Editing a minibinder against a Chitinophaga protein

The target is the viral A-type inclusion protein from Chitinophaga, or possibly one domain of it.

Target sequence: MYKNIFRMLPVAALIALAACQGGAPAGNTAAIADSLKVDSLSADVMNIHDEAMAKMMVIRRLKTRMAEISDSLGHDTKVSNPYIAAEFRLDSANRAMENWMQGYDMHLENKTTAEKKAYLESEKKKIEEVKTFMLETIDQAKKLLKEE

Starting binder sequence: DDDDREMYILILKFALKRMRHYLKKLKKNGDPDDEEIKEMIRIFKRYFFFVKDAGDDDDDDDDDGDDFLDLLLEMAELFYELMVEIFKRRQ

Every structure and binding effect described here comes from computation, and none has been measured.

Would you expect Met7→Tyr + Ile11→Gln to loosen the binder's modelled hold on the target? The template, meaning the best design so far, is at this point the starting binder. In its first helix, Met7 rests against the target's Met56 and Glu98, and Ile11 against Met53, Met56 and Met101.

Yes, the predicted hold loosens, and the template stays. The variant has no reliable bound position, so its contacts cannot be read. A rigid ring and a polar amide may suit this methionine-rich surface less well than the nonpolar chains they replace, though either edit could be responsible.

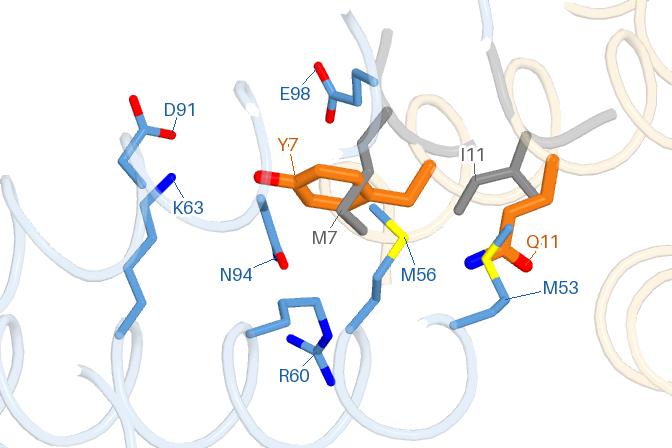
Met7→Tyr + Ile11→Gln near the target's Met53, Met56 and Glu98, with old side chains in gray, new ones in orange and target residues in blue. Here and below, any dashes link polar atoms that lie close in one sampled model; the discussion ignores those that don't recur across predictions.

Does Arg42→Ser + Tyr80→Glu leave the binder's predicted affinity intact? Arg42, in the second helix, forms a salt bridge with the target's Asp50. Tyr80, in the third, has no lasting contact with the target.

Predicted affinity actually increases, and this variant becomes the template. Neither new residue holds a contact, but the binder shifts. Its Asp3 gains a salt bridge to the target's Arg60, its His21 hydrogen-bonds to the backbone of Met106, and its Glu39 no longer sits close to the like-charged Asp50. These changes may outweigh the lost bridge and some lost packing by the binder's Met7 and Phe50, but neither edit can be credited alone.

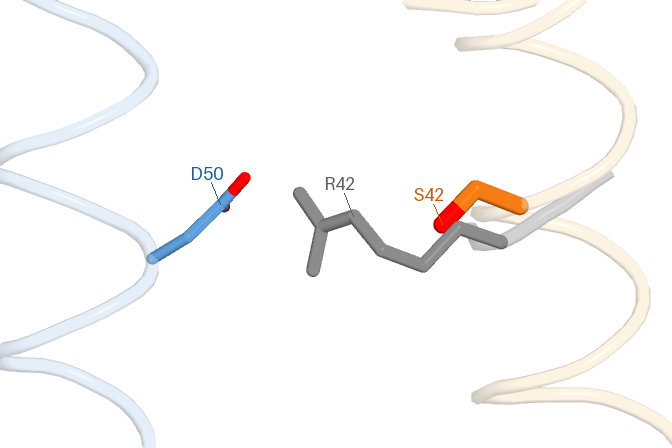
Arg42→Ser beside the target's Asp50.

Does Phe14→Val + Glu39→Leu make a better or a worse binder in the model? Phe14, in the first helix, nestles among the target's Met46, His49, Trp100, Met101, Tyr104 and Met106. Glu39, in the second, only grazes Met46.

A far worse binder is predicted, with no trustworthy placement on the target, so both edits are dropped. Valine probably cannot fill the sulfur-rich, aromatic pocket that suits a phenyl ring, although Leu39 may contribute too.

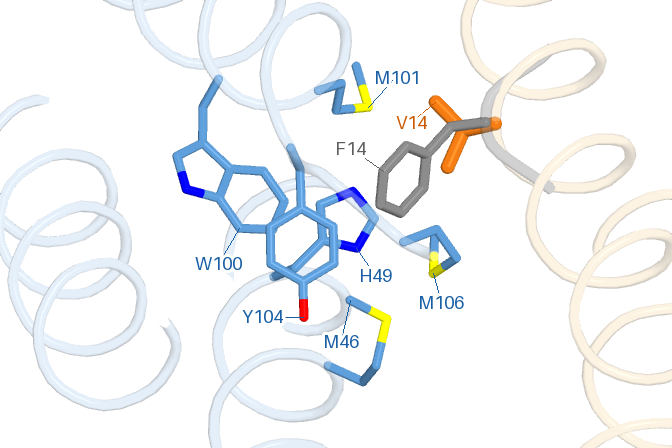
Phe14→Val, laid onto the template's pose, among the target's Met46, His49, Trp100, Met101, Tyr104 and Met106.

Is the Phe44→Tyr + Arg46→Gln variant predicted to lose affinity? Both positions lie in the binder's second helix. Phe44 makes no steady contact, and Arg46 just brushes the target's Asp50 and Ala54.

No, computed affinity is about the same, and the template is kept. The binder moves, with Tyr44 still making no steady contact and Gln46 skimming the target's Met53. Presumably neither original side chain contributes much in this template.

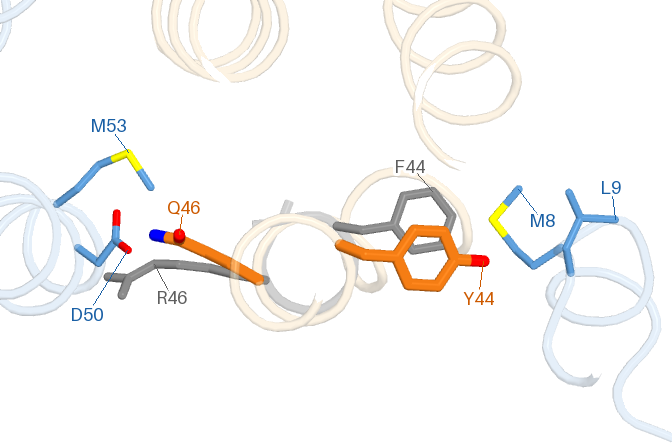
Phe44→Tyr + Arg46→Gln, with the old binder laid onto the new pose and the target's Met8, Leu9, Asp50 and Met53 drawn.

If we make Tyr8→Val + Arg18→Ile, do we lose predicted affinity? In the binder's first helix, Tyr8 leans on the target's Met57. Arg18 lies along Met46 and Met106 and forms a salt bridge with Asp50.

Yes, predicted affinity falls sharply, and the edits are discarded. Val8 has no steady partner, and Ile18 keeps only Met46. As the binder shifts, its Phe14 also loses the target's Met106, and a new bridge from its Arg46 to Asp50 does not rescue it. Arginine offers both a long stem for packing and a charged tip, so its removal is a plausible cause, though the edits are not separated.

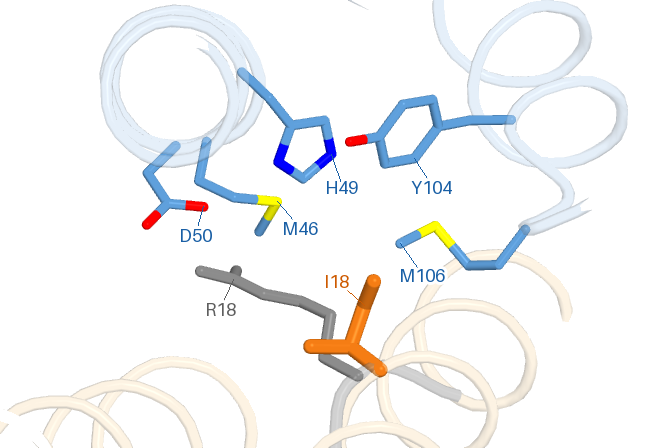
Arg18→Ile near the target's Met46, Asp50 and Met106.

Does the Lys17→Glu + Arg18→Met variant hold on more tightly in the model? The binder's Lys17 hydrogen-bonds to the backbone of the target's Met101 and Tyr104 and touches Met106. Next to it, Arg18 has its contacts with Met46, Met106 and Asp50.

Seemingly not; its predicted grip loosens greatly, and the template stands. Met18 preserves the packing against both target methionines but cannot form the salt bridge. Glu17 still touches Met106 and hydrogen-bonds to the target's His107, but loses the backbone bonds. Packing alone appears insufficient here, with either lost positive charge a possible cause.

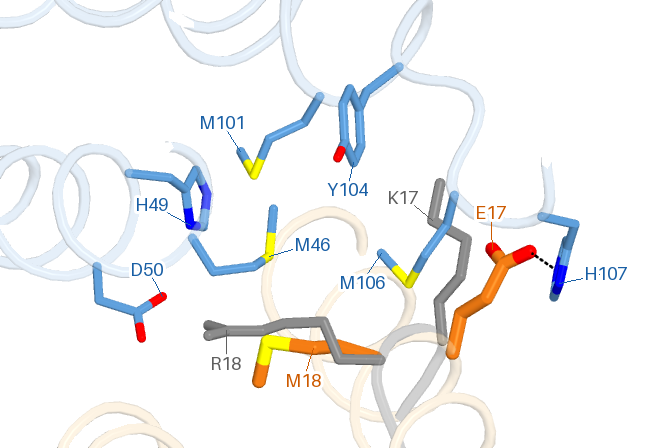
Lys17→Glu + Arg18→Met near the target's Met46, Asp50, Met101, Tyr104, Met106 and His107.

Would you expect Ile11→Tyr to loosen the modelled hold? In the current template, the binder's Ile11 sits against the target's Met53.

Yes, the predicted hold loosens, so isoleucine stays. Tyr11 still meets Met53, but the binder changes position. The contacts alone do not explain the loss; perhaps the larger ring fits poorly between the helices.

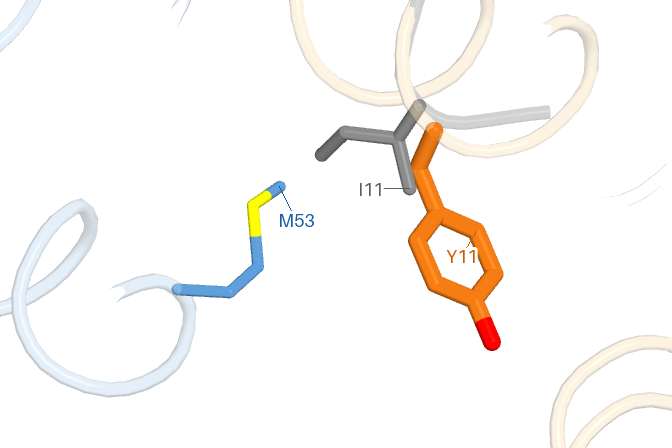
Ile11→Tyr beside the target's Met53, with the old binder laid onto the new pose.

Does Phe14→Asn + Lys17→Trp leave predicted affinity intact? The binder's Phe14 fills the pocket around the target's Trp100 and Met101, while Lys17 bonds to the nearby target backbone and touches Met106.

No, predicted affinity drops steeply, no convincing complex emerges, and neither edit is kept. A small polar amide is probably a poor filling for this largely nonpolar pocket, and tryptophan is unlikely to reproduce lysine's bonds.

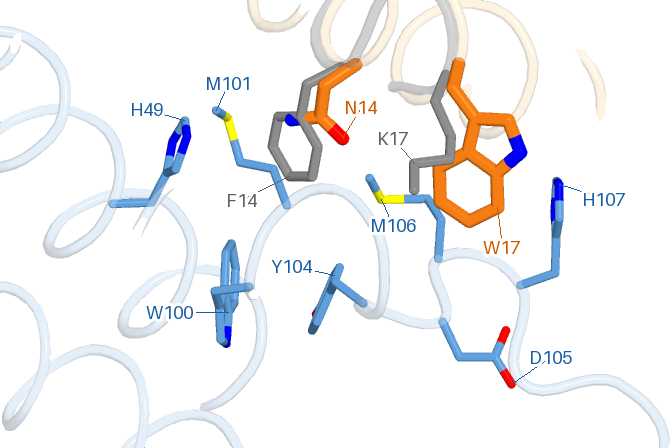
Phe14→Asn + Lys17→Trp, laid onto the template's pose, near the target's His49, Trp100, Met101, Tyr104 and Met106.

Would you judge Met7→Tyr + Arg18→Glu to give a better or a worse binder in the model? The binder's Met7 now lies against the target's Met56, Met57 and Arg60, and Arg18 pairs with Asp50 while touching Met46 and Met106.

The prediction is a much worse binder whose position is uncertain, and the template is unchanged. Glu18 would put a negative charge beside the target's Asp50, likely turning attraction into repulsion. Tyr7 has now appeared in two weaker variants, but never alone.

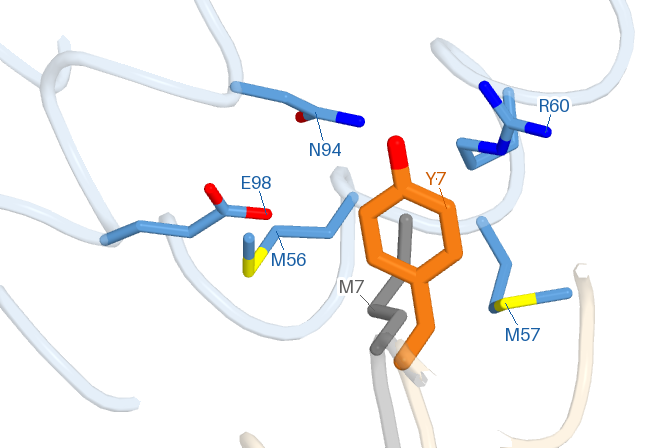
Met7→Tyr, laid onto the template's pose, near the target's Met56, Met57 and Arg60.

Does the Phe14→Met variant lose computed affinity? The binder's Phe14 is surrounded by the target's methionines 46, 101 and 106 and the rings of His49, Trp100 and Tyr104.

Yes, a great deal of predicted affinity is lost, along with any dependable pose, so phenylalanine stays. This single edit isolates the position. Methionine is nonpolar and fairly large, which suggests that the pocket needs the flat, rigid shape of a ring as well as a greasy side chain.

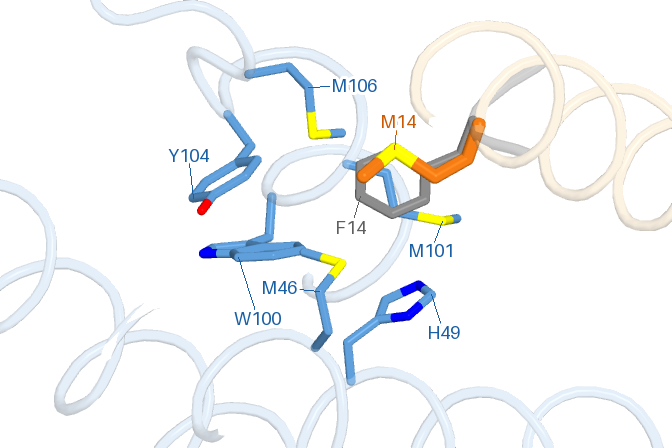
Phe14→Met, laid onto the template's pose, among the target's Met46, His49, Trp100, Met101, Tyr104 and Met106.

If we make Asp4→Asn + Phe14→Asn, do we lose affinity in the model? Asp4, near the start of the binder's first helix, lightly touches the target's Met57 and Arg60, while Phe14 occupies its pocket.

Yes, predicted affinity falls a long way, the binder cannot be placed with confidence, and the edits are dropped. Losing the ring is probably explanation enough, given the result with Met14, so little can be inferred about Asn4.

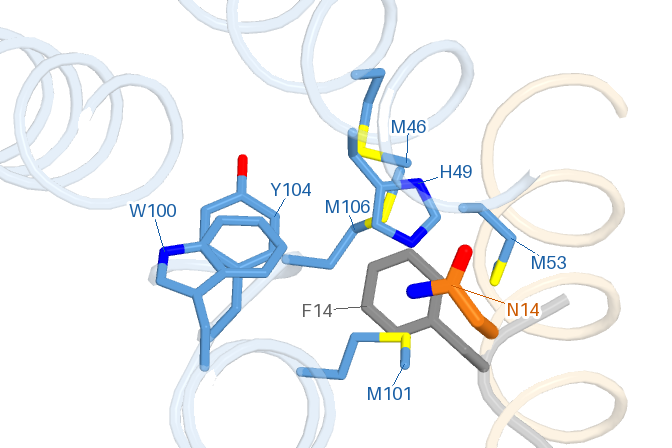
Phe14→Asn among the target's Met46, His49, Met53, Trp100, Met101, Tyr104 and Met106.

Is the Arg18→Asp + Ile37→Leu variant predicted to hold on more tightly? The binder's Arg18 bridges to the target's Asp50 and rests on Met46 and Met106. Ile37, in the second helix, has no steady target contact.

Seemingly not; the modelled grip is far looser, with no credible bound arrangement, and the template remains. Aspartate is short and carries the same charge as Asp50, so it likely forfeits both packing and attraction. An effect of Leu37 on the binder's own fold cannot be excluded.

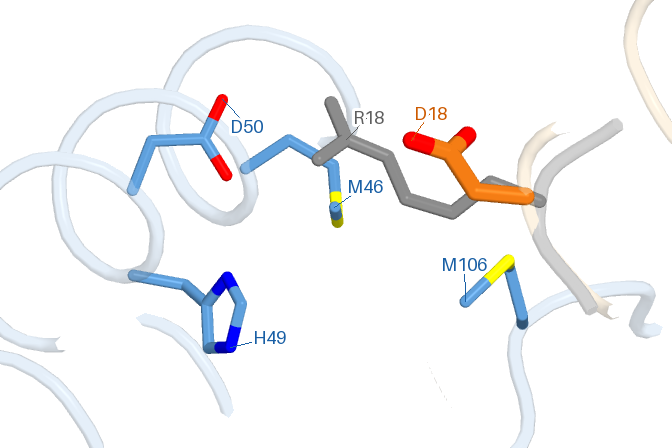
Arg18→Asp near the target's Met46, His49, Asp50 and Met106.

Would you expect Tyr8→Thr + Arg18→His to loosen the computed hold? The binder's Tyr8 touches the target's Met57, and Arg18 spans Met46, Met106 and Asp50.

Yes, the predicted hold loosens markedly, no reliable pose is found, and both edits are set aside. Histidine is shorter than arginine and mostly uncharged at neutral pH, so it probably cannot sustain the salt bridge. The share due to Thr8 is unknown.

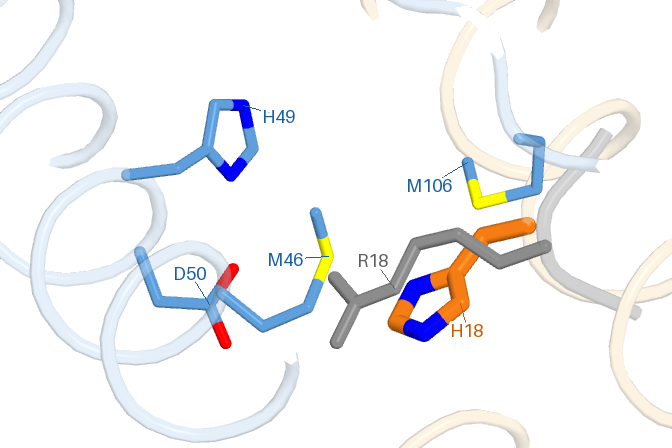
Arg18→His, laid onto the template's pose, near the target's Met46, His49, Asp50 and Met106.

Does Asp34→Ala + Glu77→Asp leave predicted affinity intact? Asp34 lies in a binder loop and Glu77 in the third helix, and neither is in steady contact with the target.

Predicted affinity actually increases, and both edits enter the template. The new residues make no steady contact either, but the binder resettles. Its Arg46 now packs against the target's Asp50 and its Tyr47 hydrogen-bonds to that residue, while its Lys17 and His21 lose backbone bonds to Tyr104 and Met106, respectively. The benefit seems indirect, and the contacts do not show how these edits produce it.

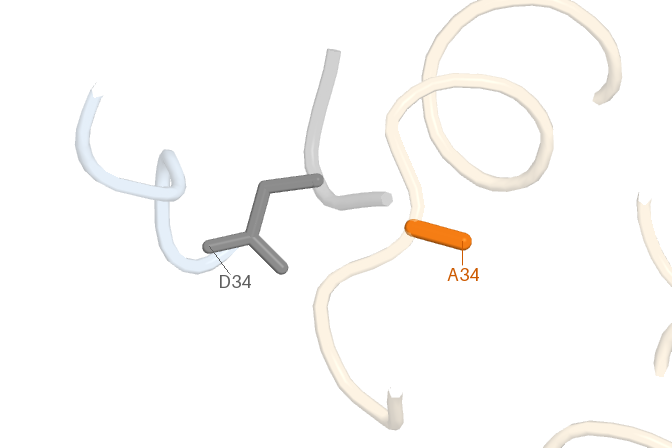
Asp34→Ala, with the old binder laid onto the new pose and no target residue near enough to draw.

Does Met7→Ile + Tyr8→Glu turn this into a better or a worse binder, as modelled? In the new template, the binder's Met7 contacts the target's Met56 and Glu98, and Tyr8 contacts Met57.

A worse binder is predicted, so the edits are not carried forward. In a shifted pose, Ile7 lies against the target's Met56, Met57 and Arg60, while Glu8 hardly reaches Met57. The binder's Leu10 trades Gln102 for Met101. Branched isoleucine may adapt less well than flexible methionine, and Glu8 finds no charge partner, but the blame cannot be divided.

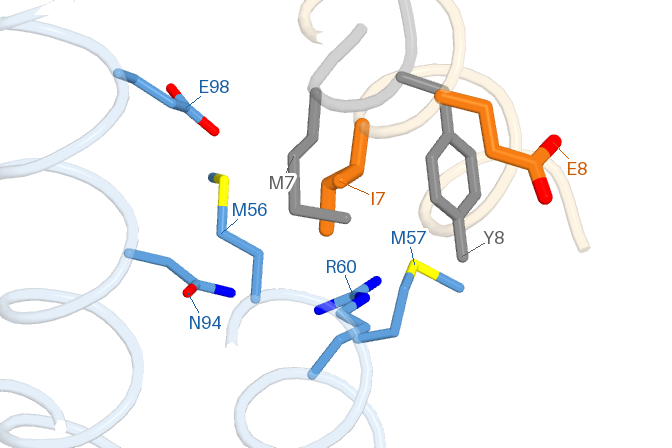
Met7→Ile + Tyr8→Glu near the target's Met56, Met57, Arg60 and Glu98.

Is the Ile11→Trp variant predicted to lose affinity? The binder's Ile11 now sits against the target's Met53 and Met56.

Yes, the predicted loss is large, and isoleucine is retained. Trp11 keeps only Met53, and the binder shifts. Despite some new contacts elsewhere, its Tyr8 leaves the target's Met57, and its Arg46 and Tyr47 lose their contacts with Asp50. Together with the tyrosine result, this suggests that position 11 has little room for a bulky ring.

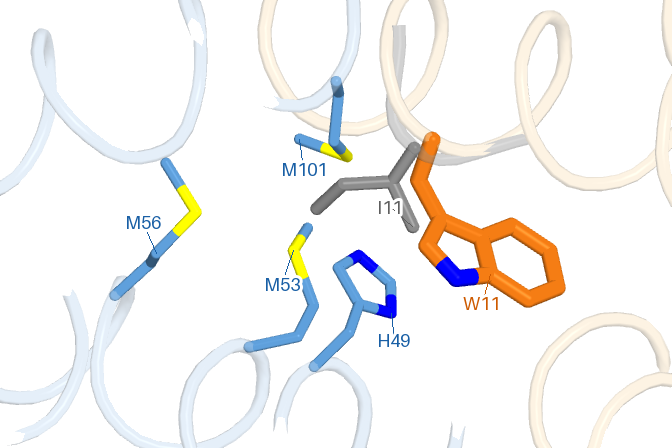
Ile11→Trp near the target's His49, Met53, Met56 and Met101.

If we make Tyr8→Asp, do we lose predicted affinity? The binder's Tyr8 rests its ring on the target's Met57.

No, we gain predicted affinity, and the variant becomes the template. Asp8 forms a salt bridge with the target's Arg60. As the binder shifts, its Met7 gains Met97 and Met101, and its Leu10 also reaches Met101. The charge pair and added packing probably outweigh the lost ring contact. Glu8 made no such bridge, perhaps because of its length or the accompanying Ile7, so negative charge here is no guarantee.

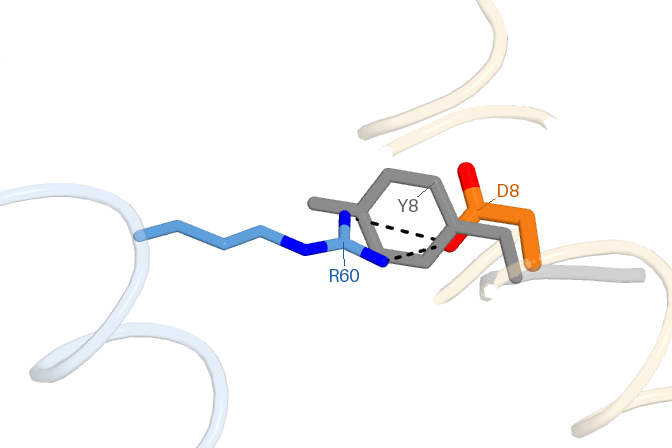
Tyr8→Asp beside the target's Arg60, with the old binder laid onto the new pose.

This template is the best design overall. It carries Tyr8→Asp + Asp34→Ala + Arg42→Ser + Glu77→Asp + Tyr80→Glu, has a confidently modelled interface, and is predicted to bind far better than the starting binder.

Final binder sequence: DDDDREMDILILKFALKRMRHYLKKLKKNGDPDAEEIKEMISIFKRYFFFVKDAGDDDDDDDDDGDDFLDLLLEMADLFEELMVEIFKRRQ

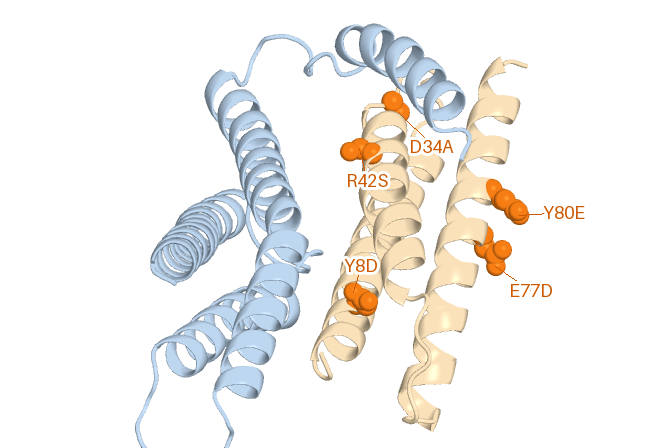
The whole final complex, with the target in pale blue, the binder in pale orange and side chains that differ from the start as orange spheres.

Against this target, the predictions favor a binder whose first helix lays nonpolar side chains on the methionine-rich surface, with complementary charges on either side. Phenylalanine at binder position 14 fills the pocket formed by the target's Met46, His49, Trp100, Met101, Tyr104 and Met106, and even methionine is a poor substitute. Position 11 favors compact isoleucine against the target's Met53 over tyrosine or tryptophan. The binder's flexible Met7 and its Leu10 extend the packing around Met101, although the evidence for Met7 comes only from paired edits and Leu10 was never varied.

On one side, the predictions favor aspartate at binder position 8, joining Asp4 in pairing with the target's Arg60. On the other, they favor arginine at 18, which packs against the target's Met46 and Met106 and bridges to Asp50. Every variant lacking it fared far worse, though each carried a second edit. The binder's Lys17 and His21 cover the target's Met106 loop, and its Arg46, Tyr47 and Phe50 add support from the second helix. The predictions argue against losing the ring at 14, adding bulk at 11, or placing a neutral or acidic side chain at 18.